# Nanobody designs against a DUF3368 domain-containing protein

Target, a DUF3368 domain-containing protein: MISNTSPLILLSKLGKLAILKDLFNNITISKEVQEEVITPNRADAQTIQEAINQNWIKVKESKTKKDLGLGKGENSVILLAHEKKDTLIIDDAAGVKMARSLGIPILRTTSVFFLALKKNLINKEQTIKLLNKLIEEGYYIAPKHYTRLLDKLREK

Starting nanobody, numbered sequentially: EVQLVESGGGLVQPGGSLRLSCAASGSISRFGFMAWYRQAPGKGRELVAGITPQFPPDYADSVKGRFTISRDNAKNTLYLQMNSLRPEDTAVYYCAFSRDYLGDYDDDKYWGQGTLVTVSS

The predicted pose of the binder on its target:
């Protein structure tokens, strides 16, 4: 499982970064994503650095250096996910479009909460609370996607 | 680009069994989410069963213990084994494949044409 920058920052801000360890045992990021998430004097950066030090967030570098026309972090993790034939956690529309065109399975930050619900790591009430906090942090969810997420909660 | 073809539908008596197949034109190992949906006359399309990599299959409550979803990567085929069929299982059954890991977004799904299952005496 490979992750872009924003899923790490958002989950760290919500105090839920460890959900990724519980779901996947470890995740991989690029060196470019590491640089983007490590900002001095931020609590979310410290939490992510601790996960790197504990070796459950692994840092790797893609061997391919092709320019996909994206931000450095997104570009690097799309190349890395393609090389490793792995799933990518990514939210940005341009990044999602590029990953999909390369046949890379994607996971969005909201989907992490639904996987956690499936594994009984969180309950329905916690899932709704986390979705709402995610929106409060500036995460964009299209109205049709939000409705669909609420419908999934009714199914289970 | 990716084409999905369902087969195995038909008329069956209550308590009977059917096995649905969904053949893909490409490798199914490149998809995150694969599922069977159904649509009864006058109703919306509902999830029946889904496969997410690394997790147990997911089932609608109405089919748990009766239906089994499975895949065969070598044959590029998704299956739905339907046992103990009931009249309320009558619907058009669709397979869906998504590059989205959970299939959360309809825009990212590929759909088959559907196969009719009728459960009647």
């Amino acid at each position: 499982m490979i992750s872009n920058t924003s899923p790490l920052i958002l989950l760290s801000k919500l105090g839920k970064l460890a959900i990724l360890k519980d779901l996947f045992n470890n995740i991989t990021i690029s060196k470019e994503v590491q640089e983007e998430v490590i900002t001095p004097n931020r609590a979310d950066a410290q939490t992510i650095q601790e996960a790197i030090n504990q070796n459950w967030i692994k840092v790797k570098e893609s061997k391919t250096k092709k320019d996909l026309g994206l931000g450095k972090g997104e570009n690097s993790v799309i190349l890395l996910a393609h090389e490793k034939k792995d799933t990518l956690i990514i939210d940005d529309a341009a990044g999602v479009k590029m990953a999909r065109s390369l046949g890379i399975p994607i996971l969005r930050t909201t989907s992490v909460f639904f996987l956690a619900l499936k594994k009984n790591l969180i309950n329905k009430e916690q899932t709704i609370k986390l979705l709402n906090k995610l929106i409060e942090e500036g995460y964009y969810i299209a109205p049709k996607h939000y409705t669909r997420l609420l419908d999934k909660l009714r199914e289970k | 680009e990716v084409q999905l073809v369902e087969s195995g539908g038909g008329l069956v008596q209550p308590g009977g069994s059917l096995r649905l197949s969904c053949a893909a034109s490409g490798s199914i190992s490149r998809f995150g989410f694969m599922a069977w949906y159904r649509q009864a006359p006058g109703k919306g399309r509902e999830l029946v069963a889904g496969i997410t990599p690394q997790f147990p299959p997911d089932y609608a409550d109405s089919v748990k213990g009766r239906f089994t979803i499975s895949r065969d990567n070598a044959k590029n085929t998704l299956y739905l084994q339907m046992n103990s069929l009931r009249p309320e299982d009558t619907a058009v059954y669709y397979c869906a494949f998504s590059r989205d890991y959970l299939g959360d977004y309809d825009d990212d799904k590929y759909w088959g044409q559907g196969t009719l299952v009728t459960v009647s005496s």

All structures and binding changes here were predicted by computer, and none was measured.

## 1. D108F

D108 sat in CDR3 of the starting binder, which could not be reliably placed on the target. With D108F, the binder was expected to bind less tightly. Its placement stayed uncertain, so contacts offered no explanation, and the start remained the incumbent.

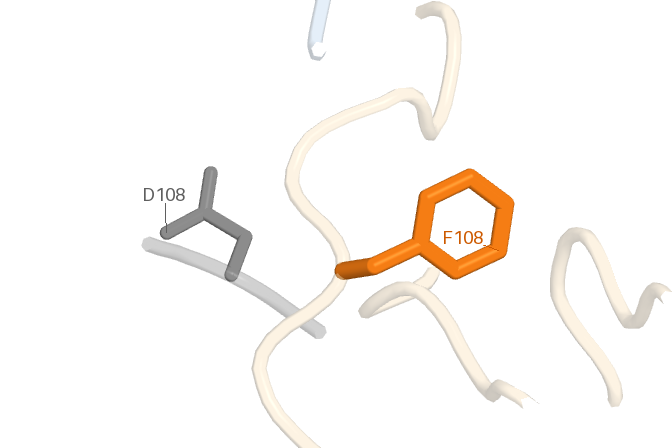
D108F, overlaid with the old side chain gray and the new orange; target residues, elsewhere blue, are too distant to appear. Dashes in these pictures mark polar contacts in a single prediction; the text goes by what most predictions agree on, which may be fewer bonds.

## 2. D58N and D100Y

These swaps removed negative charges from CDR2 and CDR3, where neither aspartate had a known partner. The variant probably bound worse, by prediction. It too lacked a dependable position, and both swaps were dropped.

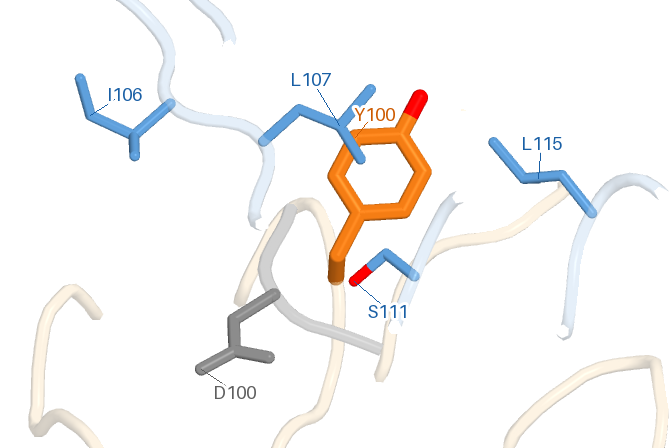
D100Y with target I106, L107, S111 and L115.

## 3. R99L

The binder's R99, in CDR3, likewise had no known partner. When leucine went in, predicted affinity rose sharply, making this the incumbent. L99 rested against target R100, G103 and P105, and its backbone hydrogen-bonded to that of target I106. Leucine likely suited this largely nonpolar patch, whereas arginine may have been repelled by target R100.

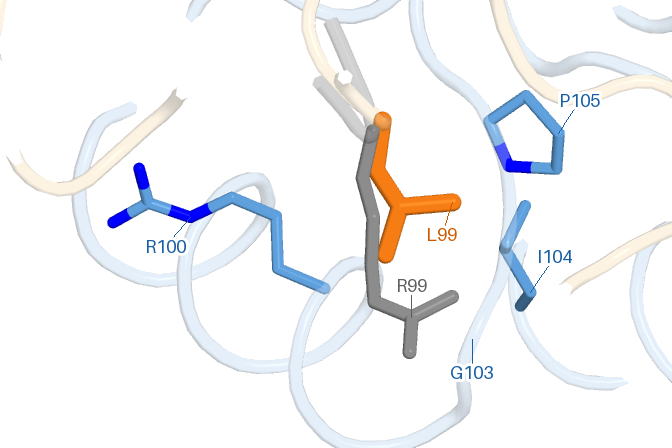
R99L with target R100, G103, I104 and P105.

## 4. D104W and D108Y

In CDR3, D104 hydrogen-bonded to target H145 and, through backbone, to R148, while D108 formed a salt bridge with target R100. With both swaps, the binder was expected to bind about as tightly, and the incumbent stayed. W104 lay against target F114, L149 and K152, but Y108 found no lasting partner. Binder D100 took over the salt bridge, while binder L102 lost target F114 and K152, so gains and losses may have cancelled.

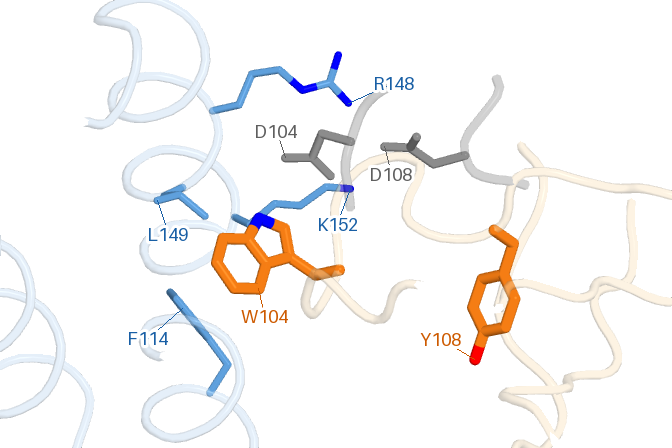
D104W and D108Y with target F114, R148, L149 and K152.

## 5. P56D

P56, in CDR2, only grazed target K119. The P56D variant was predicted to bind about equally and was not kept. The aspartate brushed target K118 and K119 without forming a salt bridge, perhaps why its complementary charge added little.

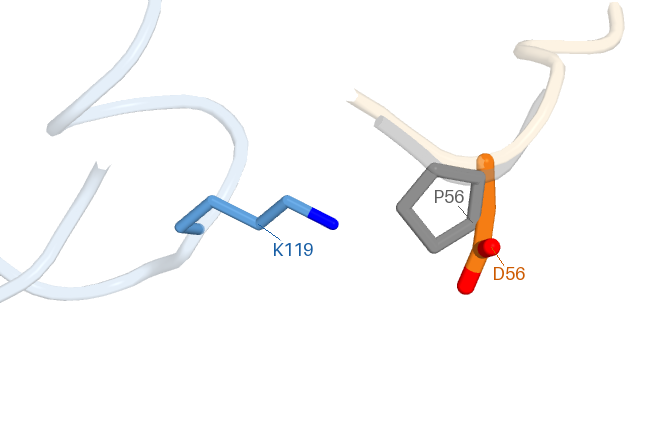
P56D with target K119.

## 6. L99E

The binder's L99 lay against target R100, G103 and P105. When glutamate replaced it, predicted affinity fell steeply, and leucine stayed. The binder no longer docked convincingly, suggesting that nonpolar contact here mattered more than a charge opposite to target R100.

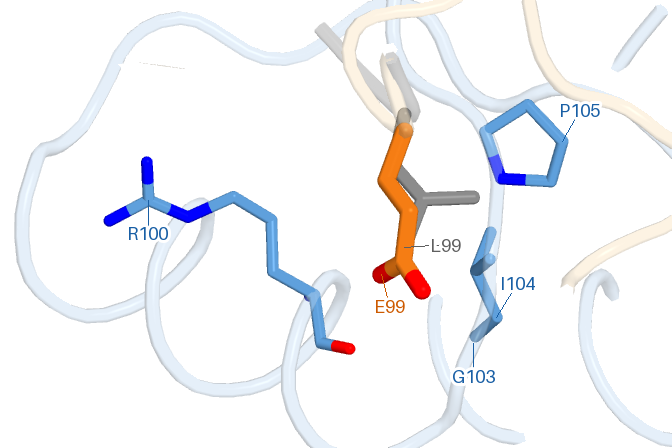
L99E with target R100, G103, I104 and P105.

## 7. L99D

This swap put a shorter acid in place of the same leucine, whose backbone paired with target I106. With L99D, the binder was expected to bind far less tightly, so the incumbent held. D99 did form a salt bridge with target R100, but the binder moved, losing the backbone bond and this position's contact with target G103 and P105. The charge pair apparently could not make up for leucine's fit.

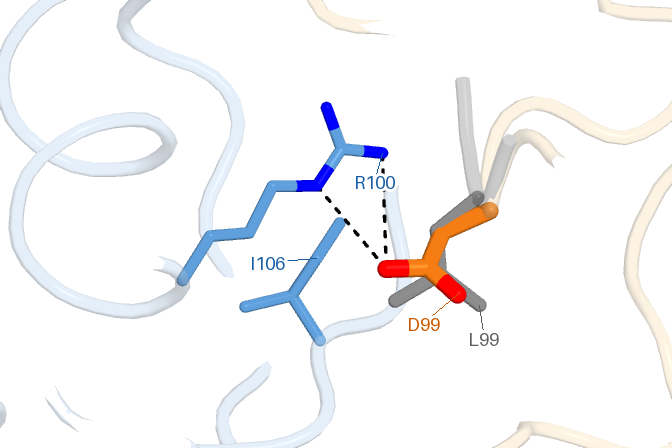
L99D with target R100 and I106.

## 8. F33S and D104E

F33, in CDR1, leaned on target P105, I106 and L107, while binder D104 bonded to target H145 and R148. The double variant probably bound much worse, by prediction, and was discarded. No reliable placement emerged. Losing the aromatic ring was a plausible cause, though the longer acid could also have contributed.

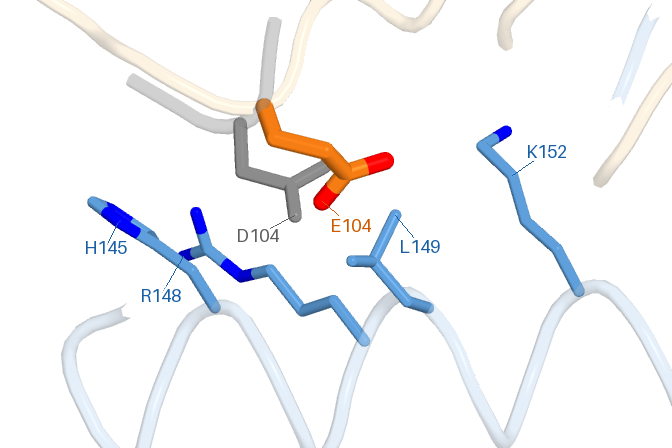
D104E with target H145, R148, L149 and K152.

## 9. F55L

F55, in CDR2, touched target L23, F24, L115 and K119. When leucine took its place, predicted affinity held, and the incumbent was retained. L55 still reached target F24 and L115, suggesting that a smaller hydrophobic side chain could cover the essential part of this patch.

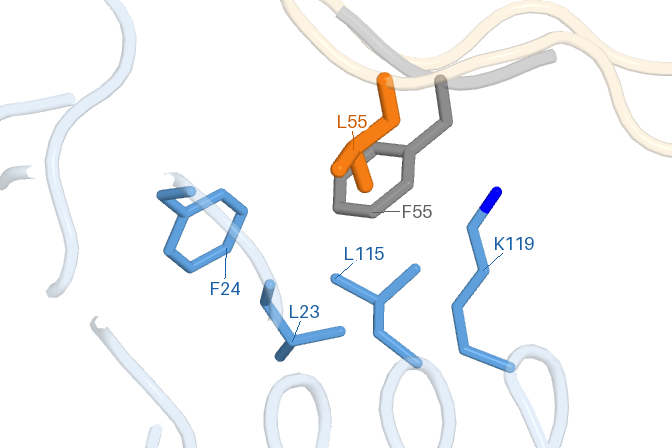
F55L with target L23, F24, L115 and K119.

## 10. S29E

S29, in CDR1, had no persistent contact with the target. With S29E, the binder was expected to bind far less tightly, and serine stayed. The glutamate found no partner either, yet the binder shifted and its F33 left target P105 and L107. The contacts did not reveal why.

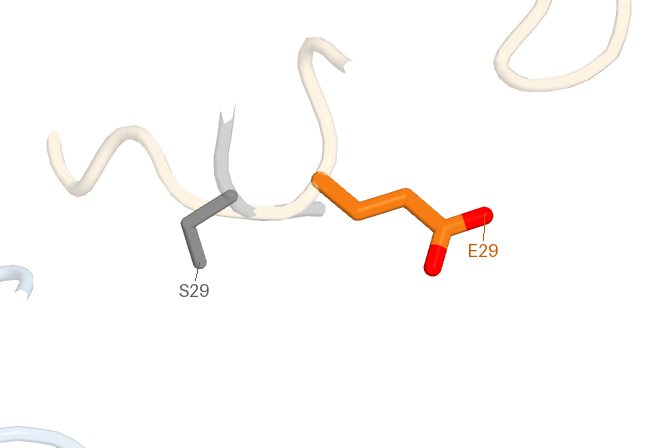
S29E, with no target residue near enough to draw.

## 11. Q54V and Y105W

Q54, in CDR2, skimmed target M1 and F24, and Y105, in CDR3, skimmed target R108. This variant was predicted to bind much worse and was set aside. It had no trustworthy placement, so neither the branched valine nor the bulky tryptophan could be singled out.

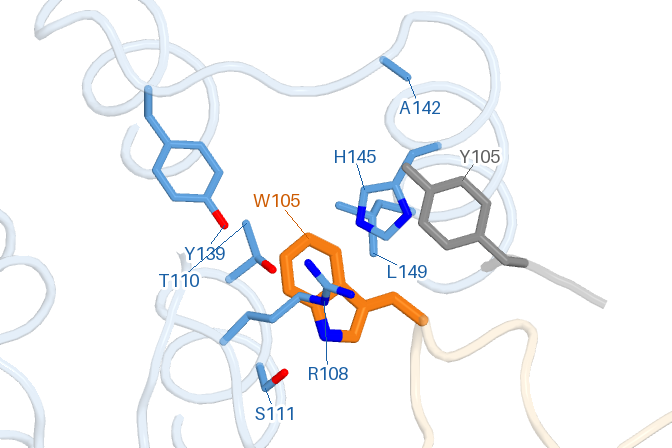
Y105W with target R108, T110, S111, Y139, A142, H145 and L149.

## 12. D104Y and Y105F

In CDR3, D104 bonded to target H145 and R148, while Y105 lightly touched target R108. When both swaps went in, predicted affinity rose greatly, giving a new incumbent. The binder repositioned, with Y104 against target K152 and F105 against R148, L149 and K152. Binder R30 gained target K85, D86 and P105, although binder F33 lost P105 and L107.

The rings likely suited the target's leucine and the long hydrocarbon stems of its arginine and lysine. Neither swap was tested alone, so the credit belonged to the pair.

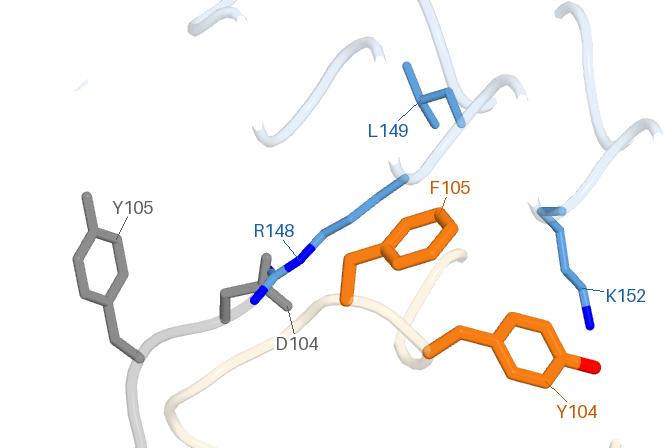
D104Y and Y105F with target R148, L149 and K152.

## 13. R30Y and L102F

R30, in CDR1, touched target K85, D86 and P105, and L102, in CDR3, touched target S111 and F114. With both swaps, the binder was expected to bind about as tightly, leaving the incumbent unchanged. Y30 covered the same residues, trading a hydrogen bond to target D86 for one to T87, and F102 additionally reached target L115. Both sites seemed to accept rings without needing them.

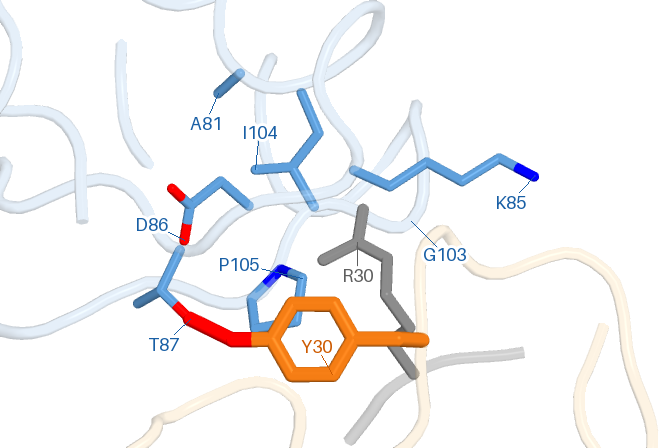
R30Y with target A81, K85, D86, T87, G103, I104 and P105.

## 14. Q54G

The binder's Q54 now made a backbone hydrogen bond with target K119. The Q54G variant probably bound much worse, by prediction, and was dropped. Glycine merely grazed that lysine, and binder Y101 lost its hydrogen bond to target T87. Glycine's flexibility may have loosened CDR2.

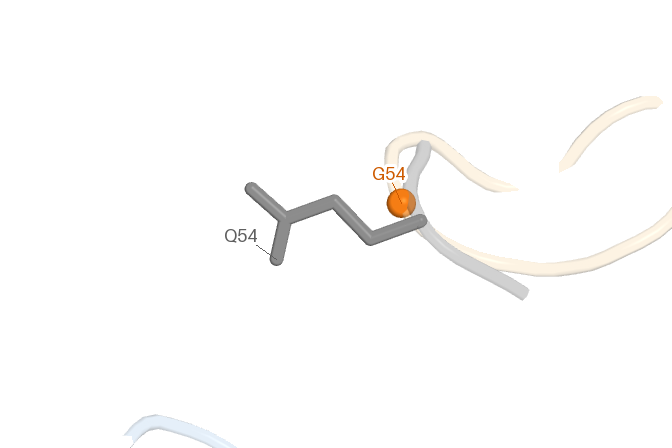
Q54G, with no target residue within drawing range.

## 15. F55P and Y101R

Binder F55 covered target L23, F24, L115, K118 and K119. Y101, in CDR3, touched target T87 and L107 and paired its backbone with I106. When proline and arginine replaced them, predicted affinity fell steeply, and both rings stayed. The binder could not be placed reliably. Either swap might have sufficed, since proline constrains a loop and arginine brought charge to a largely nonpolar site.

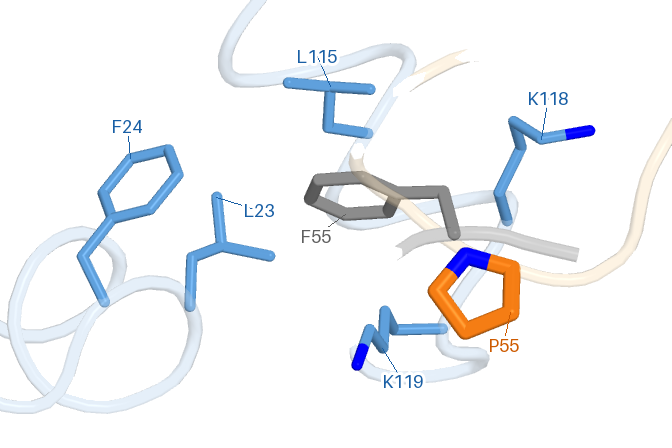
F55P with target L23, F24, L115, K118 and K119.

## 16. T52R

T52, in CDR2, had no consistent target partner. With T52R, the binder was expected to bind more tightly, and it became the incumbent. R52 sat near target K118, a pairing of positive charges that did not explain the gain. The benefit may have been indirect: binder P56 settled against target K119 and binder Y101 reached M1 and L115, though some other contacts disappeared.

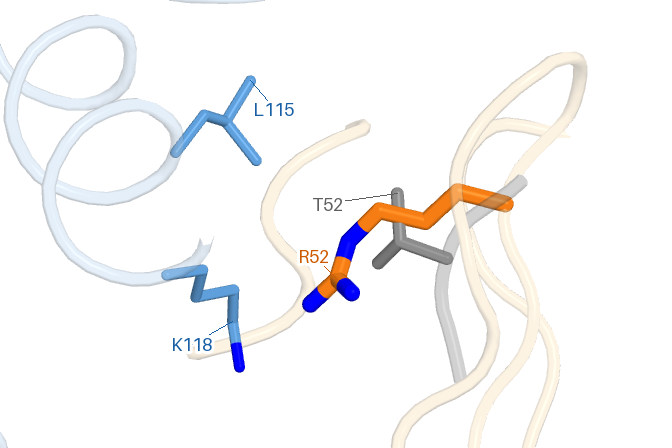
T52R with target L115 and K118.

## 17. Q54G and L99N

Binder Q54 no longer had a regular partner, while L99 still lay against target R100, G103 and P105. The variant was predicted to bind far worse and was not kept. G54 just brushed target K119. N99 kept the backbone bond to target I106 and hydrogen-bonded to the backbone of I104, but lost G103 and P105. That fit a preference for leucine, although Q54G had already been damaging alone.

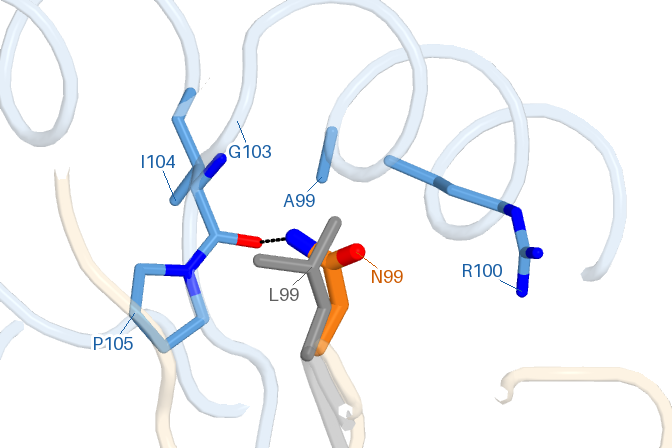
L99N with target A99, R100, G103, I104 and P105.

## 18. R52H and Y104G

Binder R52 sat near target K118, and Y104 lay against target F114, K118 and K152. When histidine and glycine went in, predicted affinity dropped sharply, and the incumbent stood. No convincing placement remained. Removing the tyrosine ring plausibly hurt, but its effect could not be separated from that of R52H.

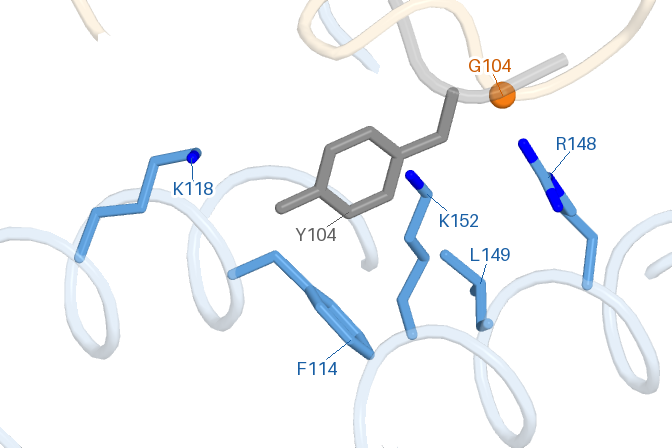
Y104G with target F114, K118, R148, L149 and K152.

## What this target wants

The best design carried R99L, D104Y, Y105F and T52R. It had a confidently modelled interface and was predicted to bind far better than the start.

Final sequence: EVQLVESGGGLVQPGGSLRLSCAASGSISRFGFMAWYRQAPGKGRELVAGIRPQFPPDYADSVKGRFTISRDNAKNTLYLQMNSLRPEDTAVYYCAFSLDYLGYFDDDKYWGQGTLVTVSS

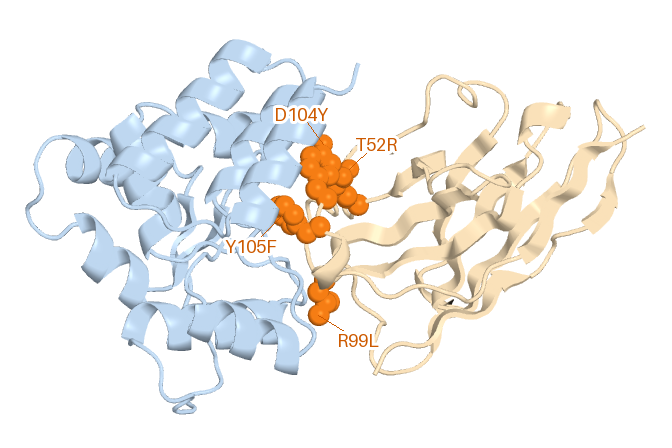
The final complex, with the target pale blue, the binder pale orange and changed side chains as orange spheres.

The predictions favored a hydrophobic CDR3. Binder L99 fitted against target R100, G103 and P105, and both L99 and Y101 paired their backbones with target I106. Binder L102 covered target S111, F114 and L115, while the rings of Y104 and F105 spread over target F114, K118, H145, R148, L149 and K152.

In CDR2, the predictions supported phenylalanine or leucine at 55, beside target L115, and arginine at 52 for unclear reasons. In CDR1, R30 met target K85, D86 and P105. Binder D58, D100 and D108 supplied modelled salt bridges to target K118, R108 and R100, respectively.

The predictions argued against charged residues at binder position 99, glycine at 54 and glutamate at 29. Paired swaps also counselled caution about removing the rings at 101 or 104, or combining valine at 54 with tryptophan at 105.